Client: How can a small protein grip a surface where greasy side chains lie among charges of both signs? The target is the bacterial ribonuclease VapC, and the starting design is a 90-residue minibinder.

Target: MMATWLVDTNVWLALLEERHAFHRTTVAWWNALHMDDRVLFCRSTQQSFLRLRTTDALTMAYGLEPDTNATAWQAYQTLRKDERIELVDEPVTLEAEWKALAAVGMASPKLWMDAYLAAFAIAGSFRLVTIDKAFKQFKRLNLLLLQ

Starting binder: QERRRRRKERIAELIALLRQAMALLEQIREAREGGAMTEEAEELAQMLARIVMDLFEYLFADEADDDFIDRFYRRLRRIQRRIERLRRAQ

Consultant: Burying nonpolar surface pays, but polar groups that lose their water need new partners. All structures and outcomes here are computed predictions, untested by experiment. The starting binder has no reliable placement on the target.

Client: Is the M22I/I28A variant predicted to be a poorer binder than the start?

Consultant: Yes, a poorer one. Both mutations are in the binder's first helix, where a flexible side chain becomes branched and a bulky one shrinks. Neither design docks convincingly, so contacts cannot explain it.

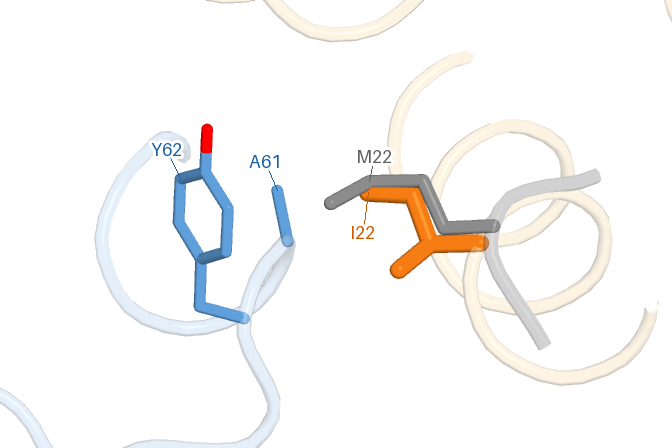
M22I near target Ala61 and Tyr62, with the old side chain gray, the new one orange and target residues blue. The close-ups each come from a single predicted structure, whose polar contacts are dashed; the discussion ignores those that don't recur across predictions.

Client: Does E57Q leave the predicted affinity intact?

Consultant: Yes, roughly intact. The neutral Gln57, on the binder's second helix, only grazes target Lys110, Asp114 and Asp132. The start remains the running best.

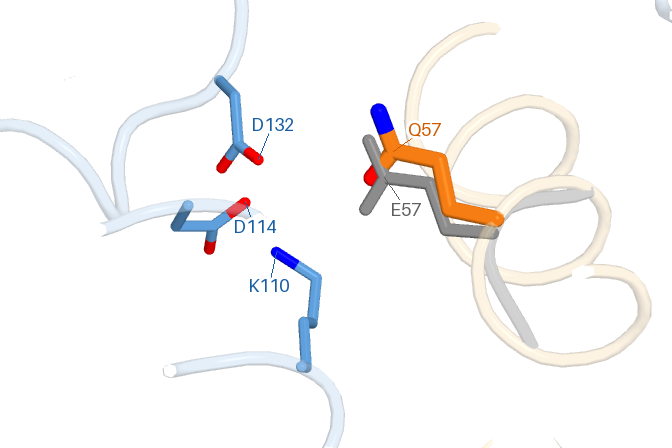
E57Q beside target Lys110, Asp114 and Asp132.

Client: True or false: R50Y/F56L/A61M makes a weaker binder in the predictions.

Consultant: True, it comes out weaker. All three are second-helix mutations, but with no dependable placement before or after, none can be singled out.

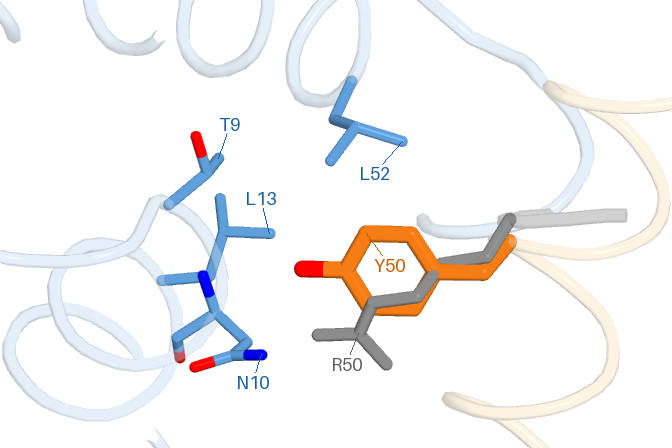
R50Y near target Thr9, Asn10, Leu13 and Leu52, with the old binder overlaid on the new pose.

Client: Does modelled binding get worse or better with E57L?

Consultant: Worse, most likely. The docking stays uncertain. Since glutamine is tolerated here and leucine is not, the position may prefer a polar side chain.

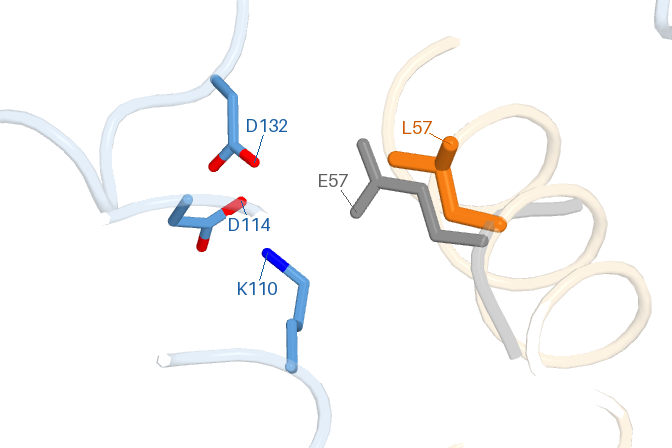
E57L beside target Lys110, Asp114 and Asp132.

Client: Does A23E/F60M retain less predicted affinity than the running best?

Consultant: No, it holds more, and becomes the running best. The binder now has a defined placement, with its Met60 resting against target Arg51 and its Glu23 making no lasting contact. Flexible methionine may fit along arginine's hydrocarbon stem, though this trial cannot separate the two mutations.

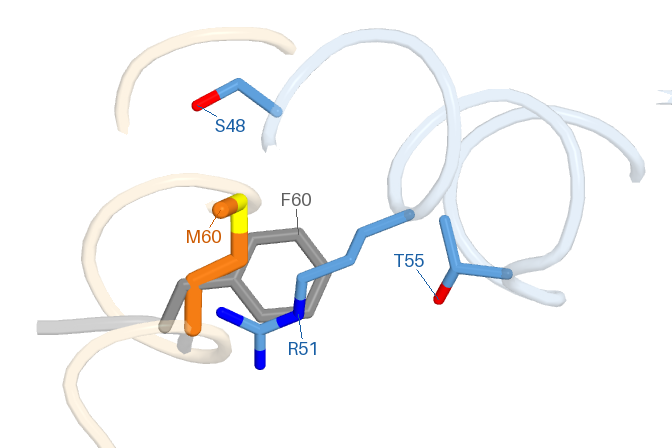
F60M among target Ser48, Arg51 and Thr55.

Client: On this new background, would E57L be a gain or a loss for binding?

Consultant: A predicted loss. Binder Glu57 forms a salt bridge with target Lys110, despite lying near the target's negative Asp114 and Asp132. Leucine cannot pair with any of these charges, which may be why the placement becomes uncertain.

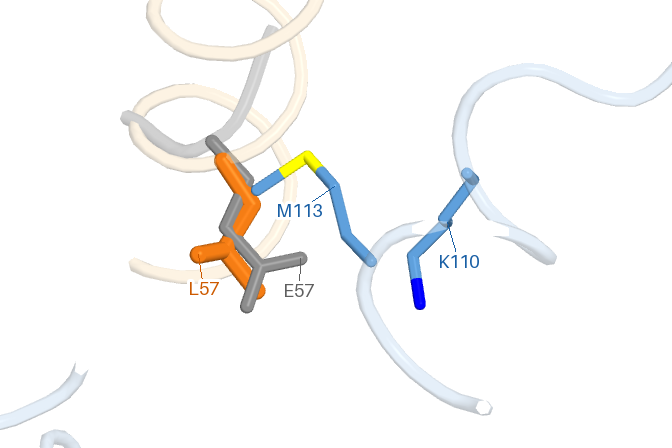
E57L near target Lys110 and Met113.

Client: Is R50Q expected to be a poorer binder than the running best?

Consultant: Yes, far poorer. Binder Arg50 lies against target Phe22 and the like-charged Lys133, and hydrogen-bonds to the backbone of target Ile131. With glutamine, no reliable docking remains. The shorter side chain probably covers Phe22 less well.

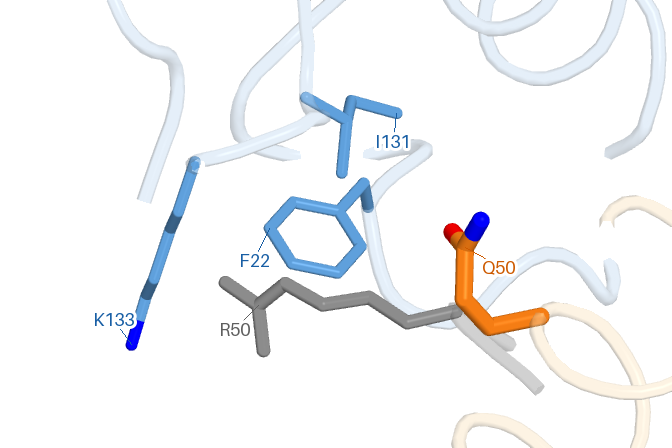
R50Q beside target Phe22, Ile131 and Lys133.

Client: Does I15V leave affinity intact?

Consultant: No, predicted affinity actually increases, and the mutation is kept. On the binder's first helix, Ile15 touches target Ala57 and Met60; the smaller valine also reaches target Ala61. Binder Val52 gains contact with target Tyr62, while binder Arg50 stops packing against target Lys133. Trimming one carbon may let the helices settle more snugly.

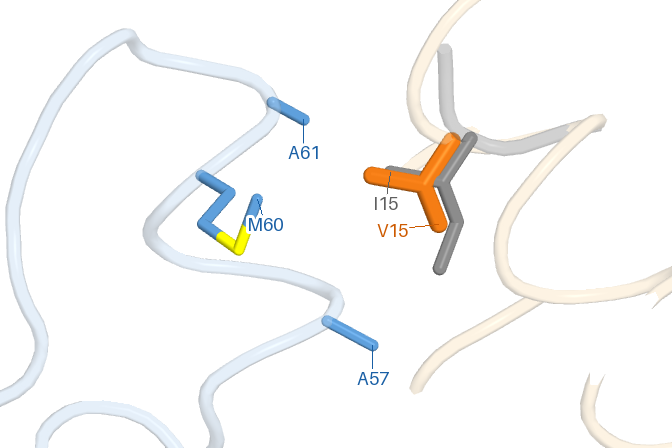
I15V against target Ala57, Met60 and Ala61.

Client: True or false: Q46K/A49Q/R50Y weakens binding.

Consultant: False, it is predicted to strengthen it, and all three carry forward. Each position touches target Phe22 before and after. Binder Gln49 adds hydrogen bonds to target His20 and Tyr62, plus packing against His20 and Ala21. Binder Tyr50 hydrogen-bonds to the backbone of target Ile131 and removes a positive charge near target Lys133.

Elsewhere, binder Met53 gains target Ile131 and Asp132, while binder Val52 loses target Tyr62. The hydrogen bonds and reduced repulsion plausibly help, but the credit belongs to the group.

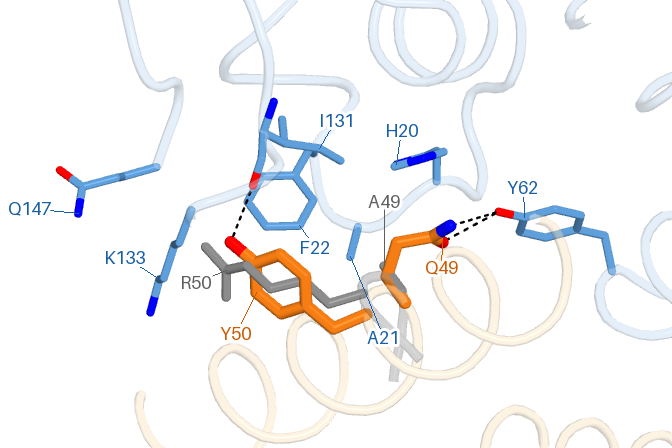
A49Q and R50Y with target His20, Ala21, Phe22, Tyr62, Ile131 and Lys133.

Client: Is computed binding worse or better with Q49N?

Consultant: Worse, most likely. Asparagine keeps the same partners, but binder Tyr50 loses its hydrogen bond to target Ile131, and binder Met53 leaves target Asp132. Holding those partners with a shorter side chain may pull its neighbors out of position.

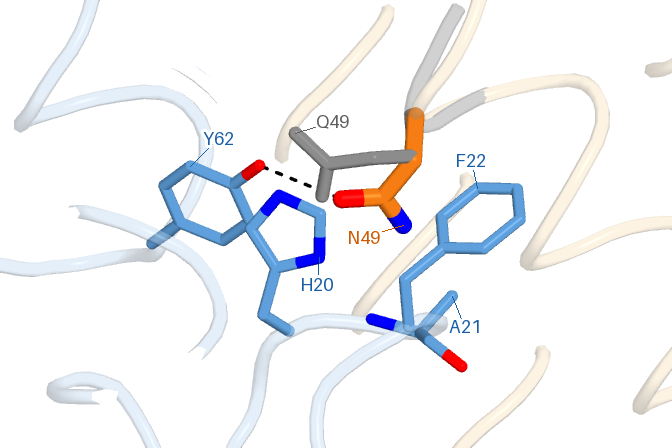
Q49N among target His20, Ala21, Phe22 and Tyr62.

Client: Does Y50Q retain less affinity than the running best?

Consultant: Yes, it is predicted to retain less. Glutamine keeps the bond to target Ile131 but loses the packing against target Phe22, suggesting that the hydrogen bond alone is not enough. The binder also shifts: its Glu26 pairs with target Arg19, its Asp54 nears the like-charged target Asp132, its Val15 leaves target Ala57, and its Gln49 loses the bond to target His20.

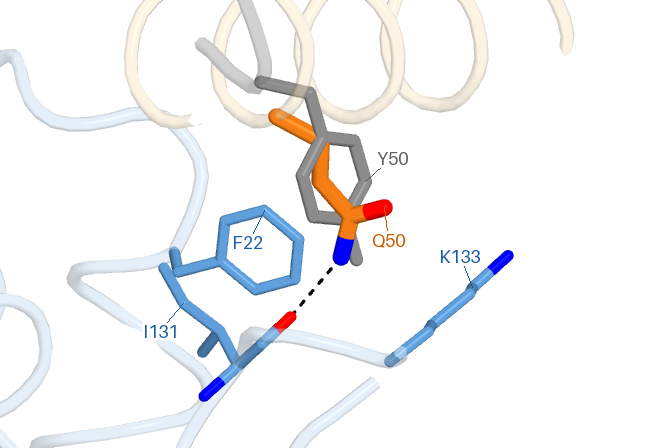
Y50Q beside target Phe22, Ile131 and Lys133.

Client: Would R19L/M22Y/M60Q be a gain or a loss for binding?

Consultant: A large predicted loss, leaving no trustworthy placement. Beforehand, binder Met22 rests on target Tyr62, binder Met60 on target Arg51, and binder Arg19 skims target Met60, Ala61 and Gly63. A bulkier ring or a polar amide could spoil the methionine contacts, but any of the three mutations may contribute.

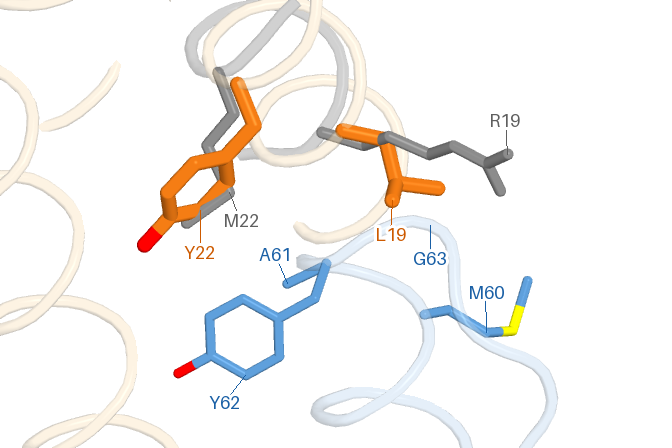
M22Y and R19L near target Met60, Ala61, Tyr62 and Gly63.

Client: Is A45L/L55D/E63D modelled as a poorer binder than the running best?

Consultant: Yes, much poorer, and its docking is unresolved. In the running best, binder Leu55 meets target Leu58, while binder Ala45 and loop residue Glu63 only brush target Ala21 and Pro109, respectively. Putting a charge against leucine is a plausible cause, though it is not tested alone.

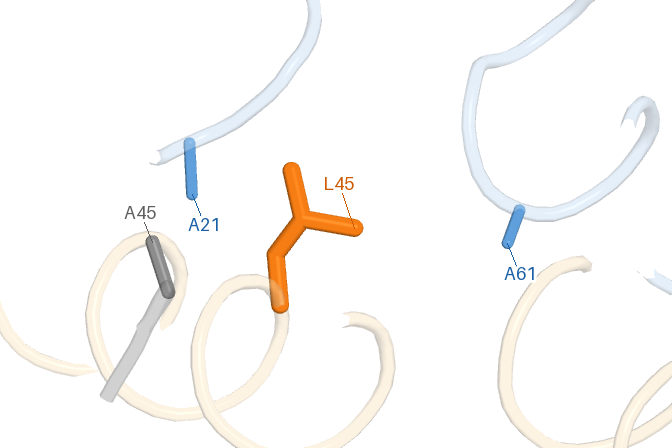
A45L near target Ala21 and Ala61.

Client: Does affinity survive A45V/M53H/F56Y intact?

Consultant: No, predicted affinity drops sharply, and the placement becomes unreliable. Binder Met53 otherwise nestles against target Asn10, Ile131 and Asp132, and binder Phe56 against target Ser48, Leu52 and Leu58. Their replacements bring polar groups that may be costly to bury. Valine, at a position that hardly reaches the target, also suits a helix less than alanine.

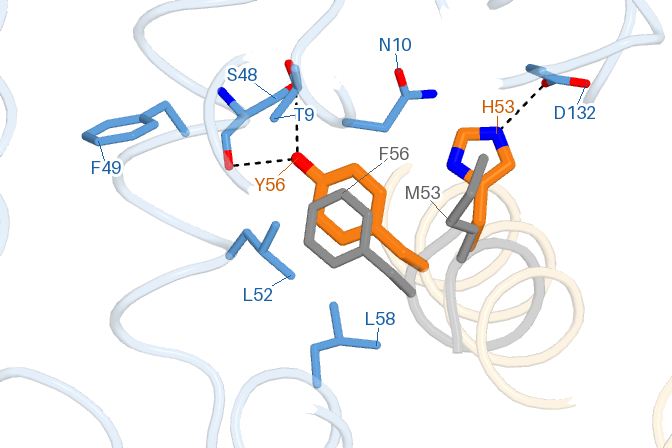
F56Y and M53H with target Asn10, Ser48, Leu52, Leu58 and Asp132.

Client: True or false: L17A makes the binder weaker.

Consultant: False, it is predicted to bind more strongly and becomes the running best. Neither side chain at this first-helix position keeps contact with the target. Binder Leu59 gains packing against target Leu58, so the effect may be indirect; the contacts say little more.

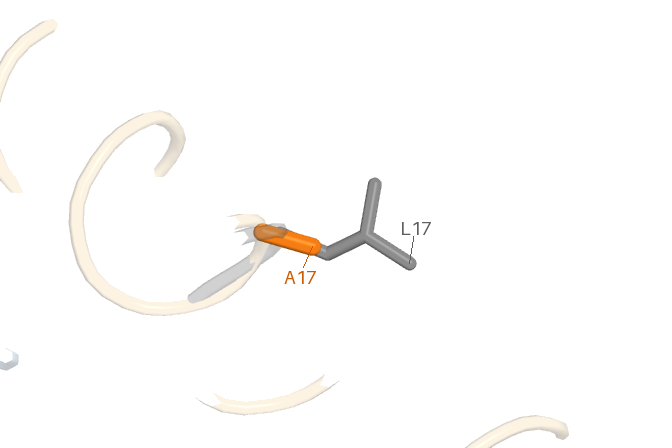
L17A, with no target residue close enough to draw.

Client: Does predicted binding get worse or better with A31K/M37L/E39R?

Consultant: Worse, most likely. These positions make no steady contact in either design, yet binder Gln49 loses packing against target Tyr62, and binder Phe56 against target Ser48. The added positive charge might matter, but the cause is unclear.

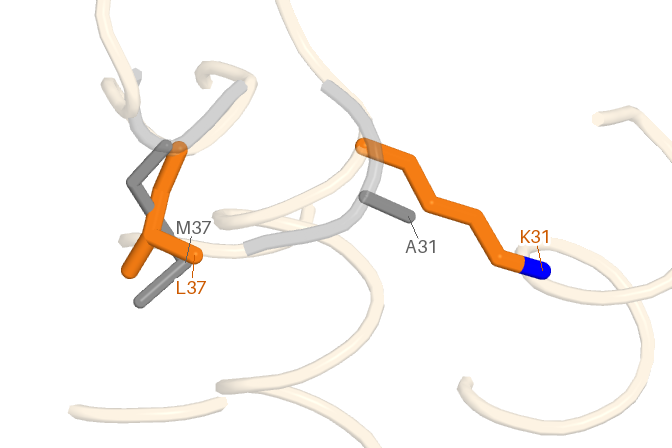
A31K and M37L, with no target residue close enough to draw.

Client: Does V52L retain less computed affinity than the running best?

Consultant: No, about the same, and it is not adopted. Binder Val52 only skims target Leu58, Ala61 and Tyr62, whereas leucine presses against all three, and binder Gln49 gains a bond to the backbone of target Ala21. Costs elsewhere may cancel this: binder Gln49, Leu55 and Phe56 lose packing against target Tyr62, Leu58 and Ser48, respectively, and binder Arg29 approaches target Arg24.

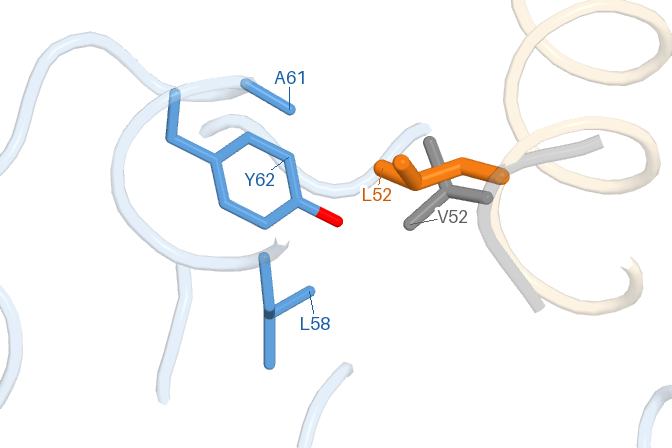
V52L against target Leu58, Ala61 and Tyr62.

Client: Would V52L/F56L/L59I be a gain or a loss for binding?

Consultant: A predicted gain, and all three are kept. Binder Leu52 lies against target Ala61 and Tyr62. Binder Leu56 keeps target Leu52 and Leu58 while trading Ser48 for Ala57. Binder Ile59 gives up target Leu58 and just grazes Thr55 and Ala57.

Binder Gln49 again bonds to target Ala21, though it, Met53 and Leu55 each lose some packing. Since V52L alone is neutral, its companions seem necessary; perhaps a smaller residue at 56 accommodates a larger one at 52.

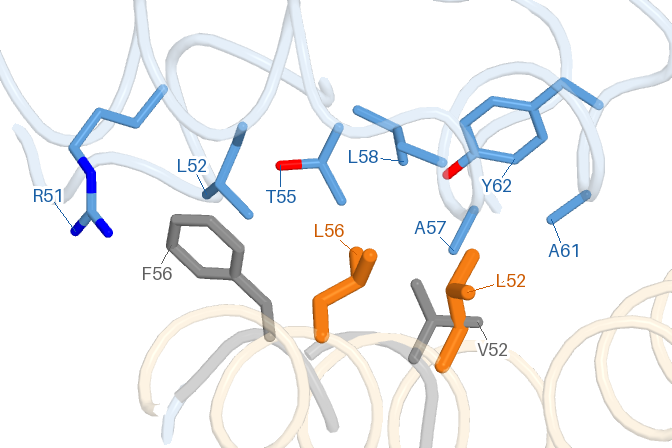
F56L and V52L with target Leu52, Ala57, Leu58, Ala61 and Tyr62.

Client: Which design is best overall?

Consultant: That one, carrying I15V/L17A/A23E/Q46K/A49Q/R50Y/V52L/F56L/L59I/F60M. It is predicted to bind far better than the start, with a confidently modelled interface.

Final binder: QERRRRRKERIAELVAALRQAMELLEQIREAREGGAMTEEAEELAKMLQYILMDLLEYIMADEADDDFIDRFYRRLRRIQRRIERLRRAQ

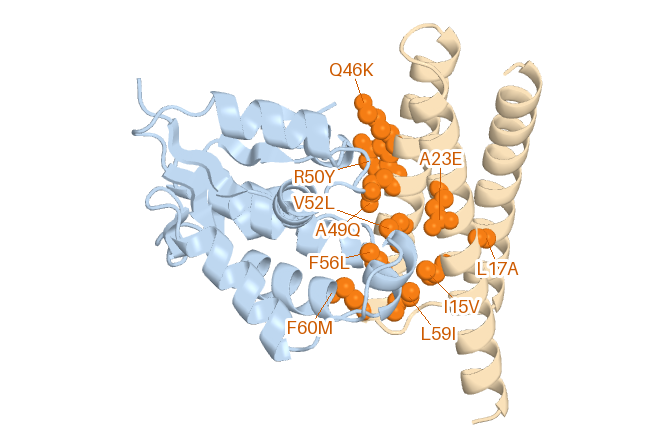
The whole final complex, with the target pale blue, the binder pale orange and side chains that differ from the start as orange spheres.

Client: What does this target want from a binder?

Consultant: The predictions favor nonpolar side chains along the target's stretch from Arg51 to Tyr62, supplied by binder Val15, Met22, Leu52, Leu56 and Met60, with binder Met53 against target Asn10 and Ile131.

Around target Phe22, they favor residues that both pack and hydrogen-bond. Binder Lys46 reaches the backbone of target Gln147, Gln49 bridges target His20 and Tyr62, and Tyr50 reaches the backbone of target Ile131. Binder Glu57 supplies the opposite charge for target Lys110.

They disfavor shortening binder Gln49, or placing glutamine at 50 or leucine at 57. More tentatively, since those mutations come in groups, they argue against added polarity at binder positions 22, 53, 55, 56 and 60.